A proline, the second of two in a row, sits on a loop of molybdenum cofactor guanylyltransferase, in a site where hydrophobic side chains mingle with arginines. This enzyme from Alphaproteobacteria is the target of a 63-residue minibinder. Every structure here is modeled, and every effect on binding is an estimate that no experiment has tested.

Target sequence: MAVKAVQNFGPVRSGALVGVVLAGGEGRRMGPGVPKPLRKLGGRSMVAHVVQRLRPQVMDLVVVANDPAPAYRALGVAVIADPPDVQRAAKREGRRLGPLAGILAGMEWSLARHPHAGWILSVPADVPFLPPDLTVRLCGHMHVPEPDVLMIRHGRRREPALAVWSVKLVGALRKAVLEEGVRKVEEFANRHDVAELVWPAGGSAFLNVNTPADLRGAAARLKFL

Starting binder: MKVLTVEELKASLKEKAEKYPLLAEHKDSLVALLDKNPDPTEEELEQHNRIFRGMLQIAKEEA

Structure prediction before any mutation:
């Protein structure tokens, strides 16, 4: 008998997304020392800029960071690490973790804390100029039947770590990350129904700040504002 | 904290956009989103209010 799902998460809505800020990446391009998400831009860390812009747009927010510094706790939001079993598996195999590990951690956190929330929004920690209308535009782009993943293309660039994910993917994602060693976001996402929102080109909306030159450019933009 | 109506939010966005470049940059897109949903639920209206307050806070700190 075809029965309505009792655990229907309902259609995606901007006020019902759980935000996941991915701060677990290495600071390889910025060198050793201060972790990249904690590097200052205009008196605030890059991750603080992201949190400040994302928090009003989501129902709850978690930061994924593997080396919890006191500065992450100072953000006033939950902080978790990549899943311990995934970390152990990667260490045994001599592999680095990619952003999928943090997405998995955030998805599992969301399911535990908000069991009726059907969707998460992953956001990298190096996009300090995150748009204030991001979640409203993402959710306004969603259609029925909803995709499994909604990504953004800004100009000619896609930011694969910035995406809306159905939490129904949690089992497949866990298997891909833990058992199959999948690291790249698009490798996993392309196994599923992926849609794309084209964001108008120009501006600084999704400017990644990865290098010292990027940081200087971002600082110059703040002075202009 | 007063929850602004859709019309009050549009007026406030337009007013503050004259002073704060961050709000000027996003005013038209946010007004358009409000126009597409002129009778929001209480939760939707509260979300729009949080977005406005968050942007205003950022704009004041960047000024």
């Amino acid at each position: 008998m075809a029965v309505k799902a009792v655990q229907n998460f309902g259609p995606v809505r901007s006020g019902a997304l759980v935000g996941v800020v991915l701060a677990g990446g290495e600071g390889r391009r910025m060198g050793p020392g201060v972790p990249k998400p904690l590097r200052k831009l205009g008196g605030r860390s890059m991750v603080a800029h992201v949190v400040q812009r994302l928090r009003p747009q989501v129902m709850d927010l978690v930061v994924v960071a593997n080396d919890p510094a006191p500065a992450y706790r100072a953000l006033g939001v939950a902080v978790i690490a990549d899943p311990p079993d995934v970390q152990r598996a990667a260490k045994r195999e001599g592999r680095r973790l990619g952003p999928l590990a943090g997405i998995l951690a955030g998805m599992e956190w969301s399911l535990a804390r908000h069991p009726h929330a059907g969707w998460i929004l992953s956001v990298p920690a190096d996009v300090p100029f995150l748009p204030p209308d991001l979640t409203v535009r993402l959710c306004g782009h969603m259609h029925v039947p909803e995709p499994d993943v909604l990504m953004i293309r800004h100009g000619r660039r896609r930011e694969p770590a910035l995406a809306v994910w159905s939490v129904k993917l949690v089992g497949a994602l866990r298997k891909a990350v833990l058992e199959e060693g999948v690291r790249k976001v698009e490798e996993f996402a392309n196994r599923h129904d992926v849609a794309e929102l084209v964001w108008p080109a120009g501006g600084s909306a999704f400017l990644n700040v990865n290098t010292p030159a990027d940081l200087r450019g971002a600082a110059a933009r703040l002075k202009f504002l | 904290m007063k929850v602004l109506t859709v019309e009050e939010l549009k007026a406030s966005l337009k007013e503050k956009a004259e002073k704060y470049p961050l709000l000027a940059e996003h005013k038209d897109s946010l007004v358009a989103l409000l126009d597409k949903n002129p009778d929001p639920t209480e939760e939707e209206l509260e979300q729009h209010n949080r977005i406005f307050r968050g942007m205003l806070q950022i704009a004041k700190e960047e000024a």

The binder starts with helix 2 against the target's Pro132, Asp133 and Val136, while helix 3 reaches Arg13, Pro56 and Arg44. Each design is built on, and compared with, the best so far: the incumbent.

What does L22V do in binder helix 2, where Leu22 grazes the target's Arg53?

Result: The replacement is predicted to be neutral, and leucine stays. Valine grazes Arg53 too, suggesting that either hydrophobic side chain serves.

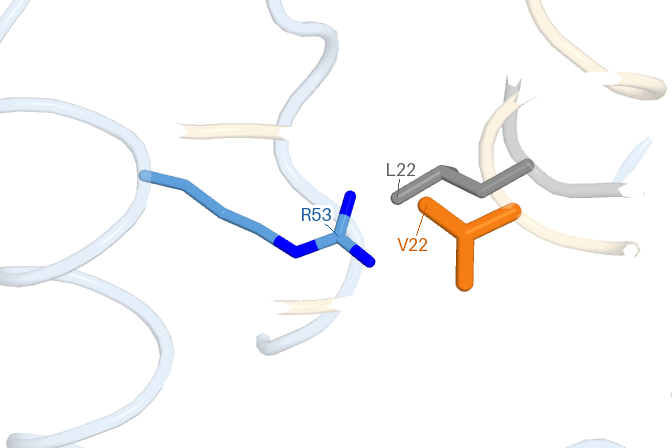
L22V beside target Arg53, with the old side chain gray, the new one orange and the target blue. Each close-up shows one of several predicted models, with close polar atoms joined by dashes; only those that persist from model to model count as bonds in the text.

How does E61L fare in helix 3, where Glu61 forms a salt bridge with the target's Arg44?

Result: It comes out ahead in the prediction and becomes the incumbent. Leu61 only brushes target Arg44 and Gln52, so the contacts do not readily explain the gain. An exposed salt bridge may be worth little when water competes for both charges.

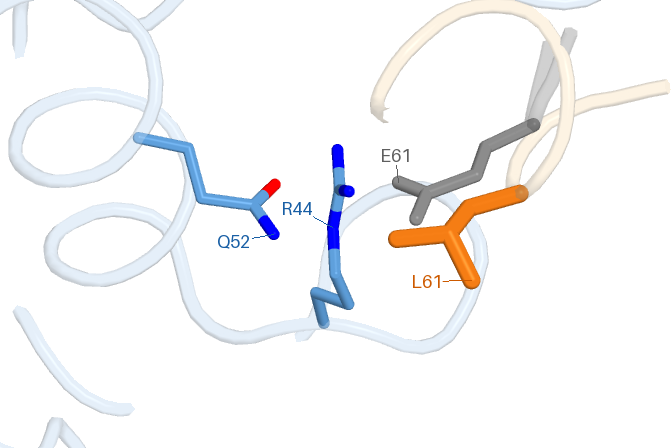
E61L with target Arg44 and Gln52.

In helix 3, Gln47 rests against the target's Ser14 and hydrogen-bonds to it and to the backbone of target Gln57. What follows from Q47V?

Result: The computed effect is neutral, so the incumbent stands. Val47 only skims target Ser14, Gly15 and Val136, but binder Glu43 gains packing against Arg13, and binder Arg50 a hydrogen bond to the Pro56 backbone. These may offset the lost bonds.

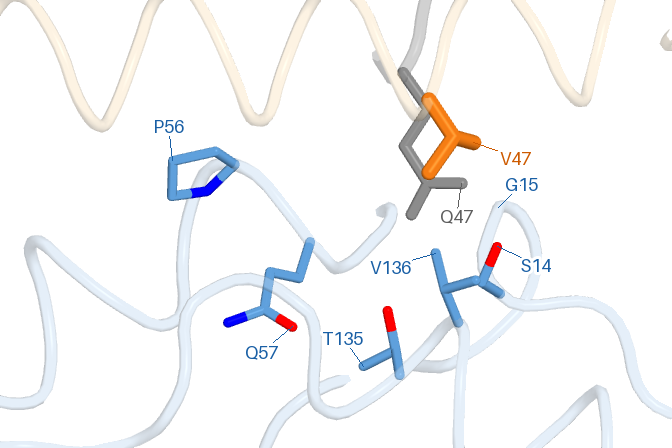
Q47V among target Ser14, Gly15, Gln57 and Val136.

What about Q47L, replacing the same glutamine and its bonds to target Ser14 and Gln57?

Result: This is computed to be strongly favorable and is carried forward. Leu47 nestles against both residues, and binder Arg50 again gains its backbone bond. Since valine also brings that bond, leucine's advantage probably lies in reaching far enough to fill the space.

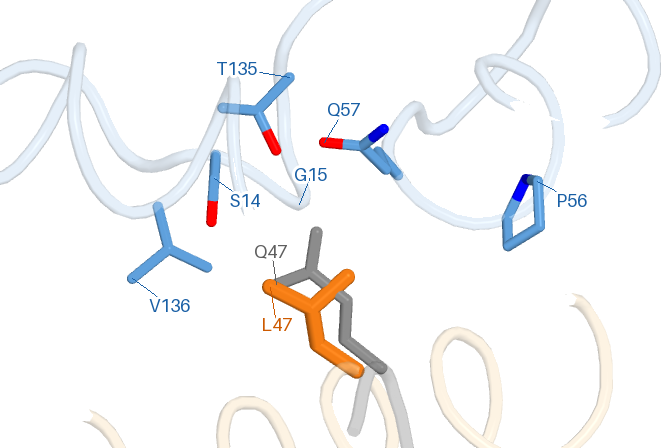
Q47L among target Ser14, Gly15, Pro56 and Gln57.

Neither Leu23 in helix 2 nor the binder's own Gln57 in helix 3 keeps contact with the target. What does L23F/Q57R do?

Result: The pair is predicted to be beneficial and joins the incumbent. Neither new side chain settles on the target, although binder His26 now meets Pro131 and binder Leu61 leans on Arg44. The effect may be indirect, and neither replacement can be credited alone.

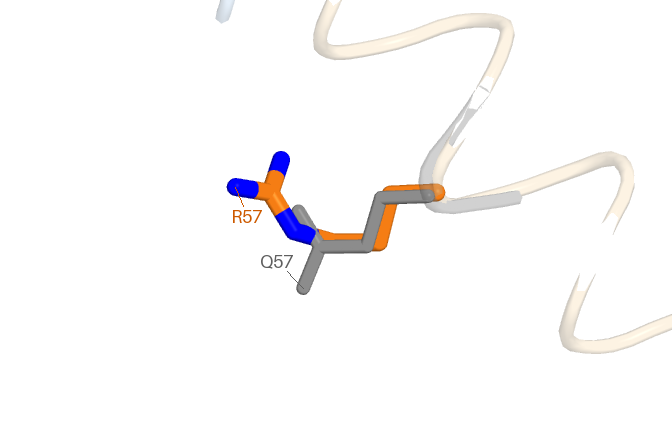
The binder's Q57R, with no target residue near enough to draw.

His26 in helix 2 lies against the target's Pro131 and Pro132. How does H26A compare?

Result: It falls far behind in the prediction. Ala26 makes only glancing contact with target Pro132 and Asp133, while binder Ile51 and Leu61 lose their packing on target Gln57 and Arg44. In this pose, the ring seems to help seat the binder on the prolines.

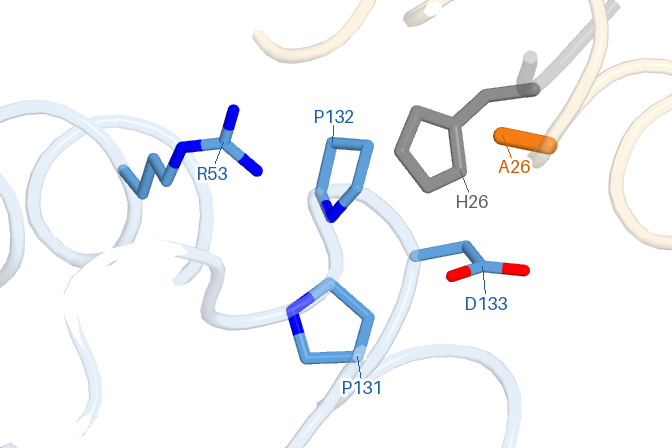
H26A with target Arg53, Pro131, Pro132 and Asp133.

What happens with L33F in helix 2, where leucine contacts the target's Asp133, Val136 and Arg137?

Result: The design is computed to be unfavorable. Phe33 keeps only Val136, and although binder His26 gains a hydrogen bond to Asp133, packing is lost at target Leu225, Pro132 and Arg44. The rigid ring probably fits this arrangement less well.

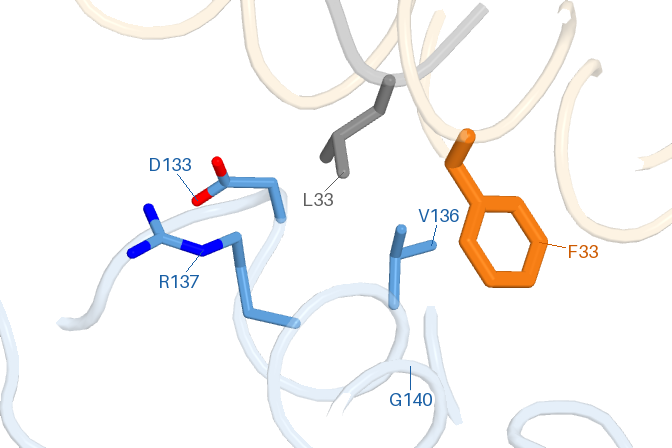
L33F with target Asp133, Val136 and Arg137.

In helix 3, Arg50 lies on the target's Pro56 and bonds to its backbone, while Ile58 contacts target Gln52 and Arg53. What comes of R50K/I58M?

Result: The pair is predicted to be strongly deleterious. The modeled binder has no reliable placement, so there are no contacts to interpret.

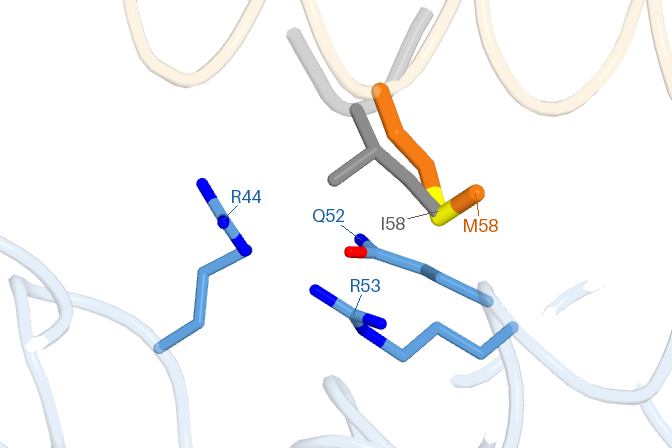
I58M with target Arg44, Gln52 and Arg53.

And R50K alone, changing just the arginine on target Pro56?

Result: It too comes out far behind in the prediction. Lys50 still rests on Pro56 but bonds to the backbone of target Val58 instead, and binder His26 loses Pro131. Charge is conserved, so arginine's reach and hydrogen-bond geometry are likely what matter.

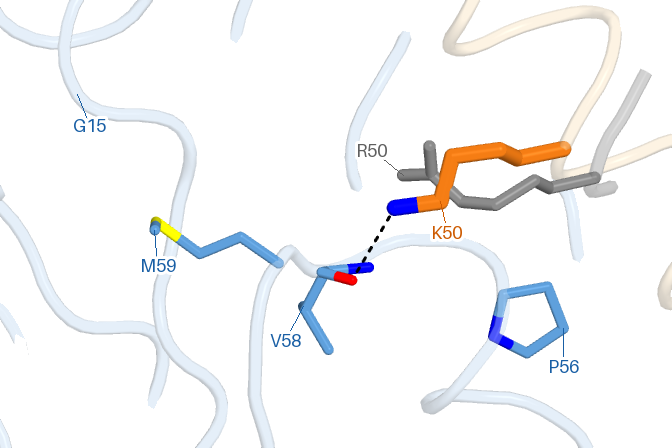
R50K with target Gly15, Pro56 and Val58.

What does L33F/R50K do, changing both the leucine on target Asp133, Val136 and Arg137 and the arginine on target Pro56?

Result: The combination is computed to be highly unfavorable. Phe33 holds only Val136, Lys50 touches Pro56 without a backbone bond, and binder Glu43 loses its salt bridge to Arg13. Neither replacement appears to compensate for the other.

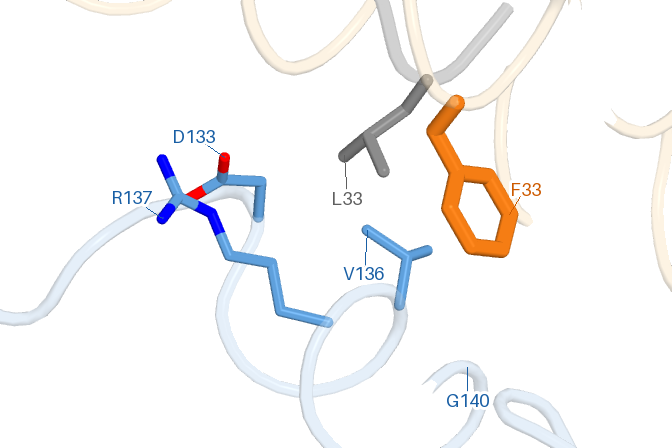
L33F in the paired design, with target Asp133, Val136 and Arg137.

Glu43 in helix 3 pairs with the target's Arg13. How does E43R fare?

Result: Reversing the charge is predicted to be strongly deleterious. Arg43 merely brushes target Val12, and binder Leu33 slips off Asp133 and Arg137. The likely cause is a lost salt bridge, perhaps compounded by repulsion between the arginines.

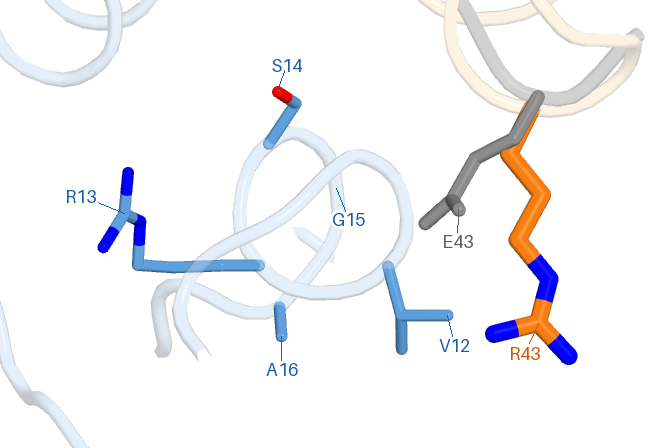
E43R beside the target loop from Val12 to Ala16.

What about H26A/L33F, replacing the histidine on the target's proline pair and the leucine on its Asp133, Val136 and Arg137?

Result: Together they come out about level in the prediction, and the incumbent stays. The binder shifts, with Ala26 on Asp133 and Phe33 on Val136. Some contacts vanish, but binder Pro21, Leu22 and Ser29 find target Phe224, Pro132 and Arg137, respectively. This alternative seating may explain why two individually unfavorable replacements are tolerated together.

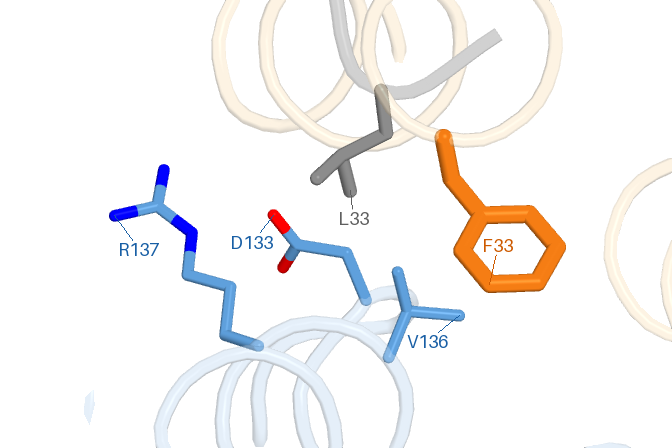
L33F in the H26A/L33F design, with target Asp133, Val136 and Arg137.

What happens when E43W puts a large aromatic ring in place of the glutamate paired with target Arg13?

Result: The design lands far behind in the prediction. The pose moves, and Trp43 only skims target Ser14 and Gly15. With an uncharged replacement also costly, the missing negative charge looks like the common cause.

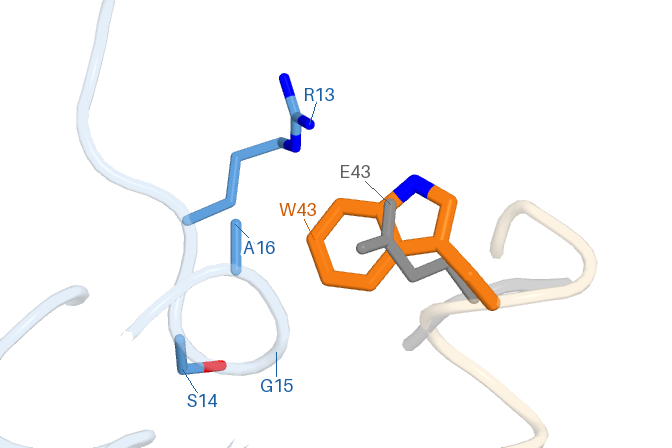
E43W with target Arg13, Ser14, Gly15 and Ala16.

Binder Ile58 contacts the target's Gln52 and Arg53, and Leu61 its Arg44. How does I58M/L61E compare?

Result: It is computed to be unfavorable. Met58 keeps both partners, and Glu61 regains the Arg44 salt bridge and bonds to Gln52, while binder His26 loses Pro131. This fits the earlier preference for Leu61, though methionine may share the blame.

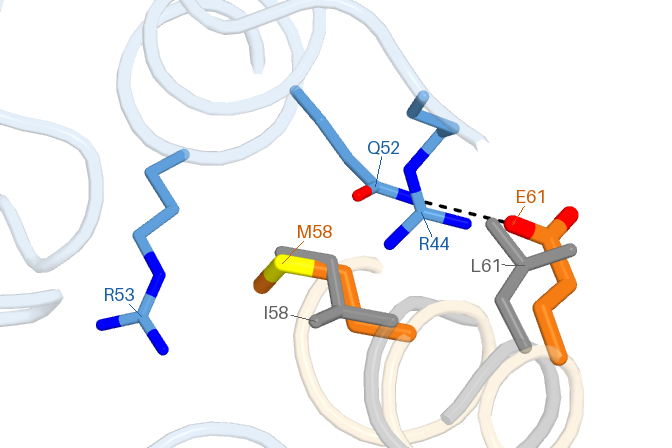
I58M/L61E with target Arg44, Gln52 and Arg53.

What does V3R do in a binder loop, where Val3 has no lasting contact with the target?

Result: It is predicted to be neutral and is not kept. Arg3 also finds no partner, presumably because it lies outside the interface.

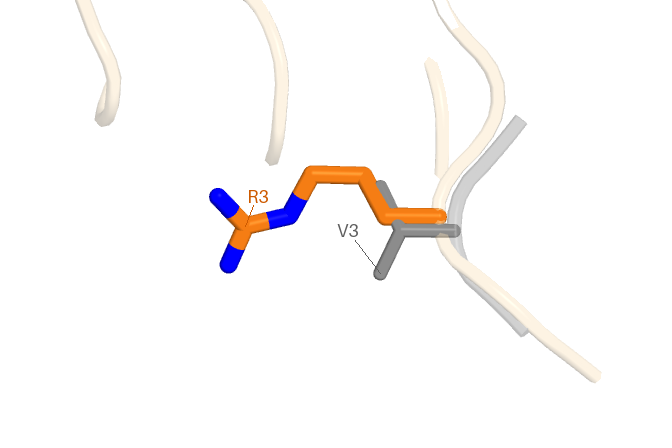
V3R, with no target residue close enough to show.

How does L22E fare, putting a negative charge where helix 2's leucine grazes target Arg53?

Result: The computed effect is strongly unfavorable. Glu22 finds no stable partner, the pose shifts, and binder Glu25 loses its salt bridge to Arg221. Packing on target Val136 and Arg44 also suffers. Since valine is tolerated, a hydrophobic residue here may support the binder's own structure.

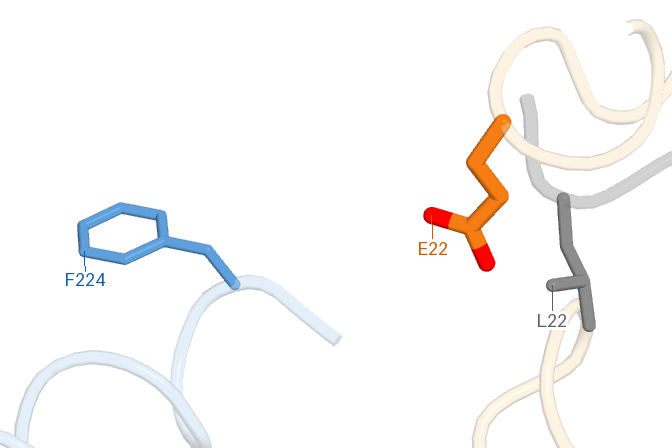
L22E with target Phe224, the old binder overlaid on the new pose.

The best design overall carries L23F/Q47L/Q57R/E61L. It comes out far ahead of the start in the prediction, with a confidently modeled interface.

Final binder: MKVLTVEELKASLKEKAEKYPLFAEHKDSLVALLDKNPDPTEEELELHNRIFRGMLRIAKLEA

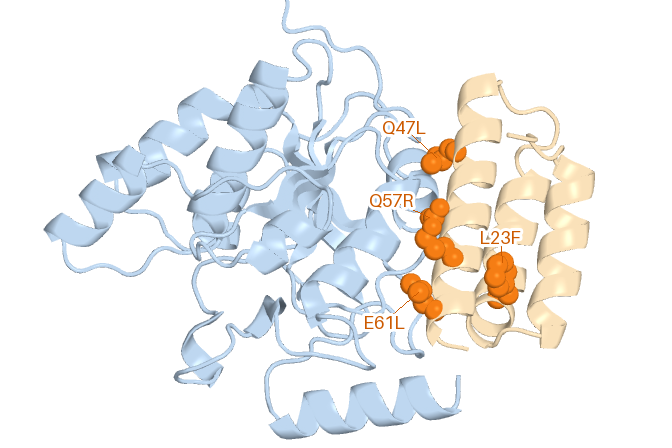
The final complex, with the target pale blue, the binder pale orange and side chains changed from the start as orange spheres.

On binder helix 3, the predictions favor glutamate at 43 facing target Arg13, leucine at 47 against target Ser14, Gly15 and Gln57, and arginine at 50 bonding to the target's Pro56 backbone. At 61, leucine is preferred to glutamate beside target Arg44. Binder Ile51, Met55 and Ile58 add hydrophobic packing, though none is tested alone.

On helix 2, they favor His26 on the target's proline pair, Leu33 against target Val136 and its neighbors, and a hydrophobic residue at 22. Binder Phe23 and Arg57 are supported only as a pair. The predictions argue against removing the acid at 43, adding one at 22, or using lysine at 50, and against alanine at 26 or phenylalanine at 33, which even together only break even.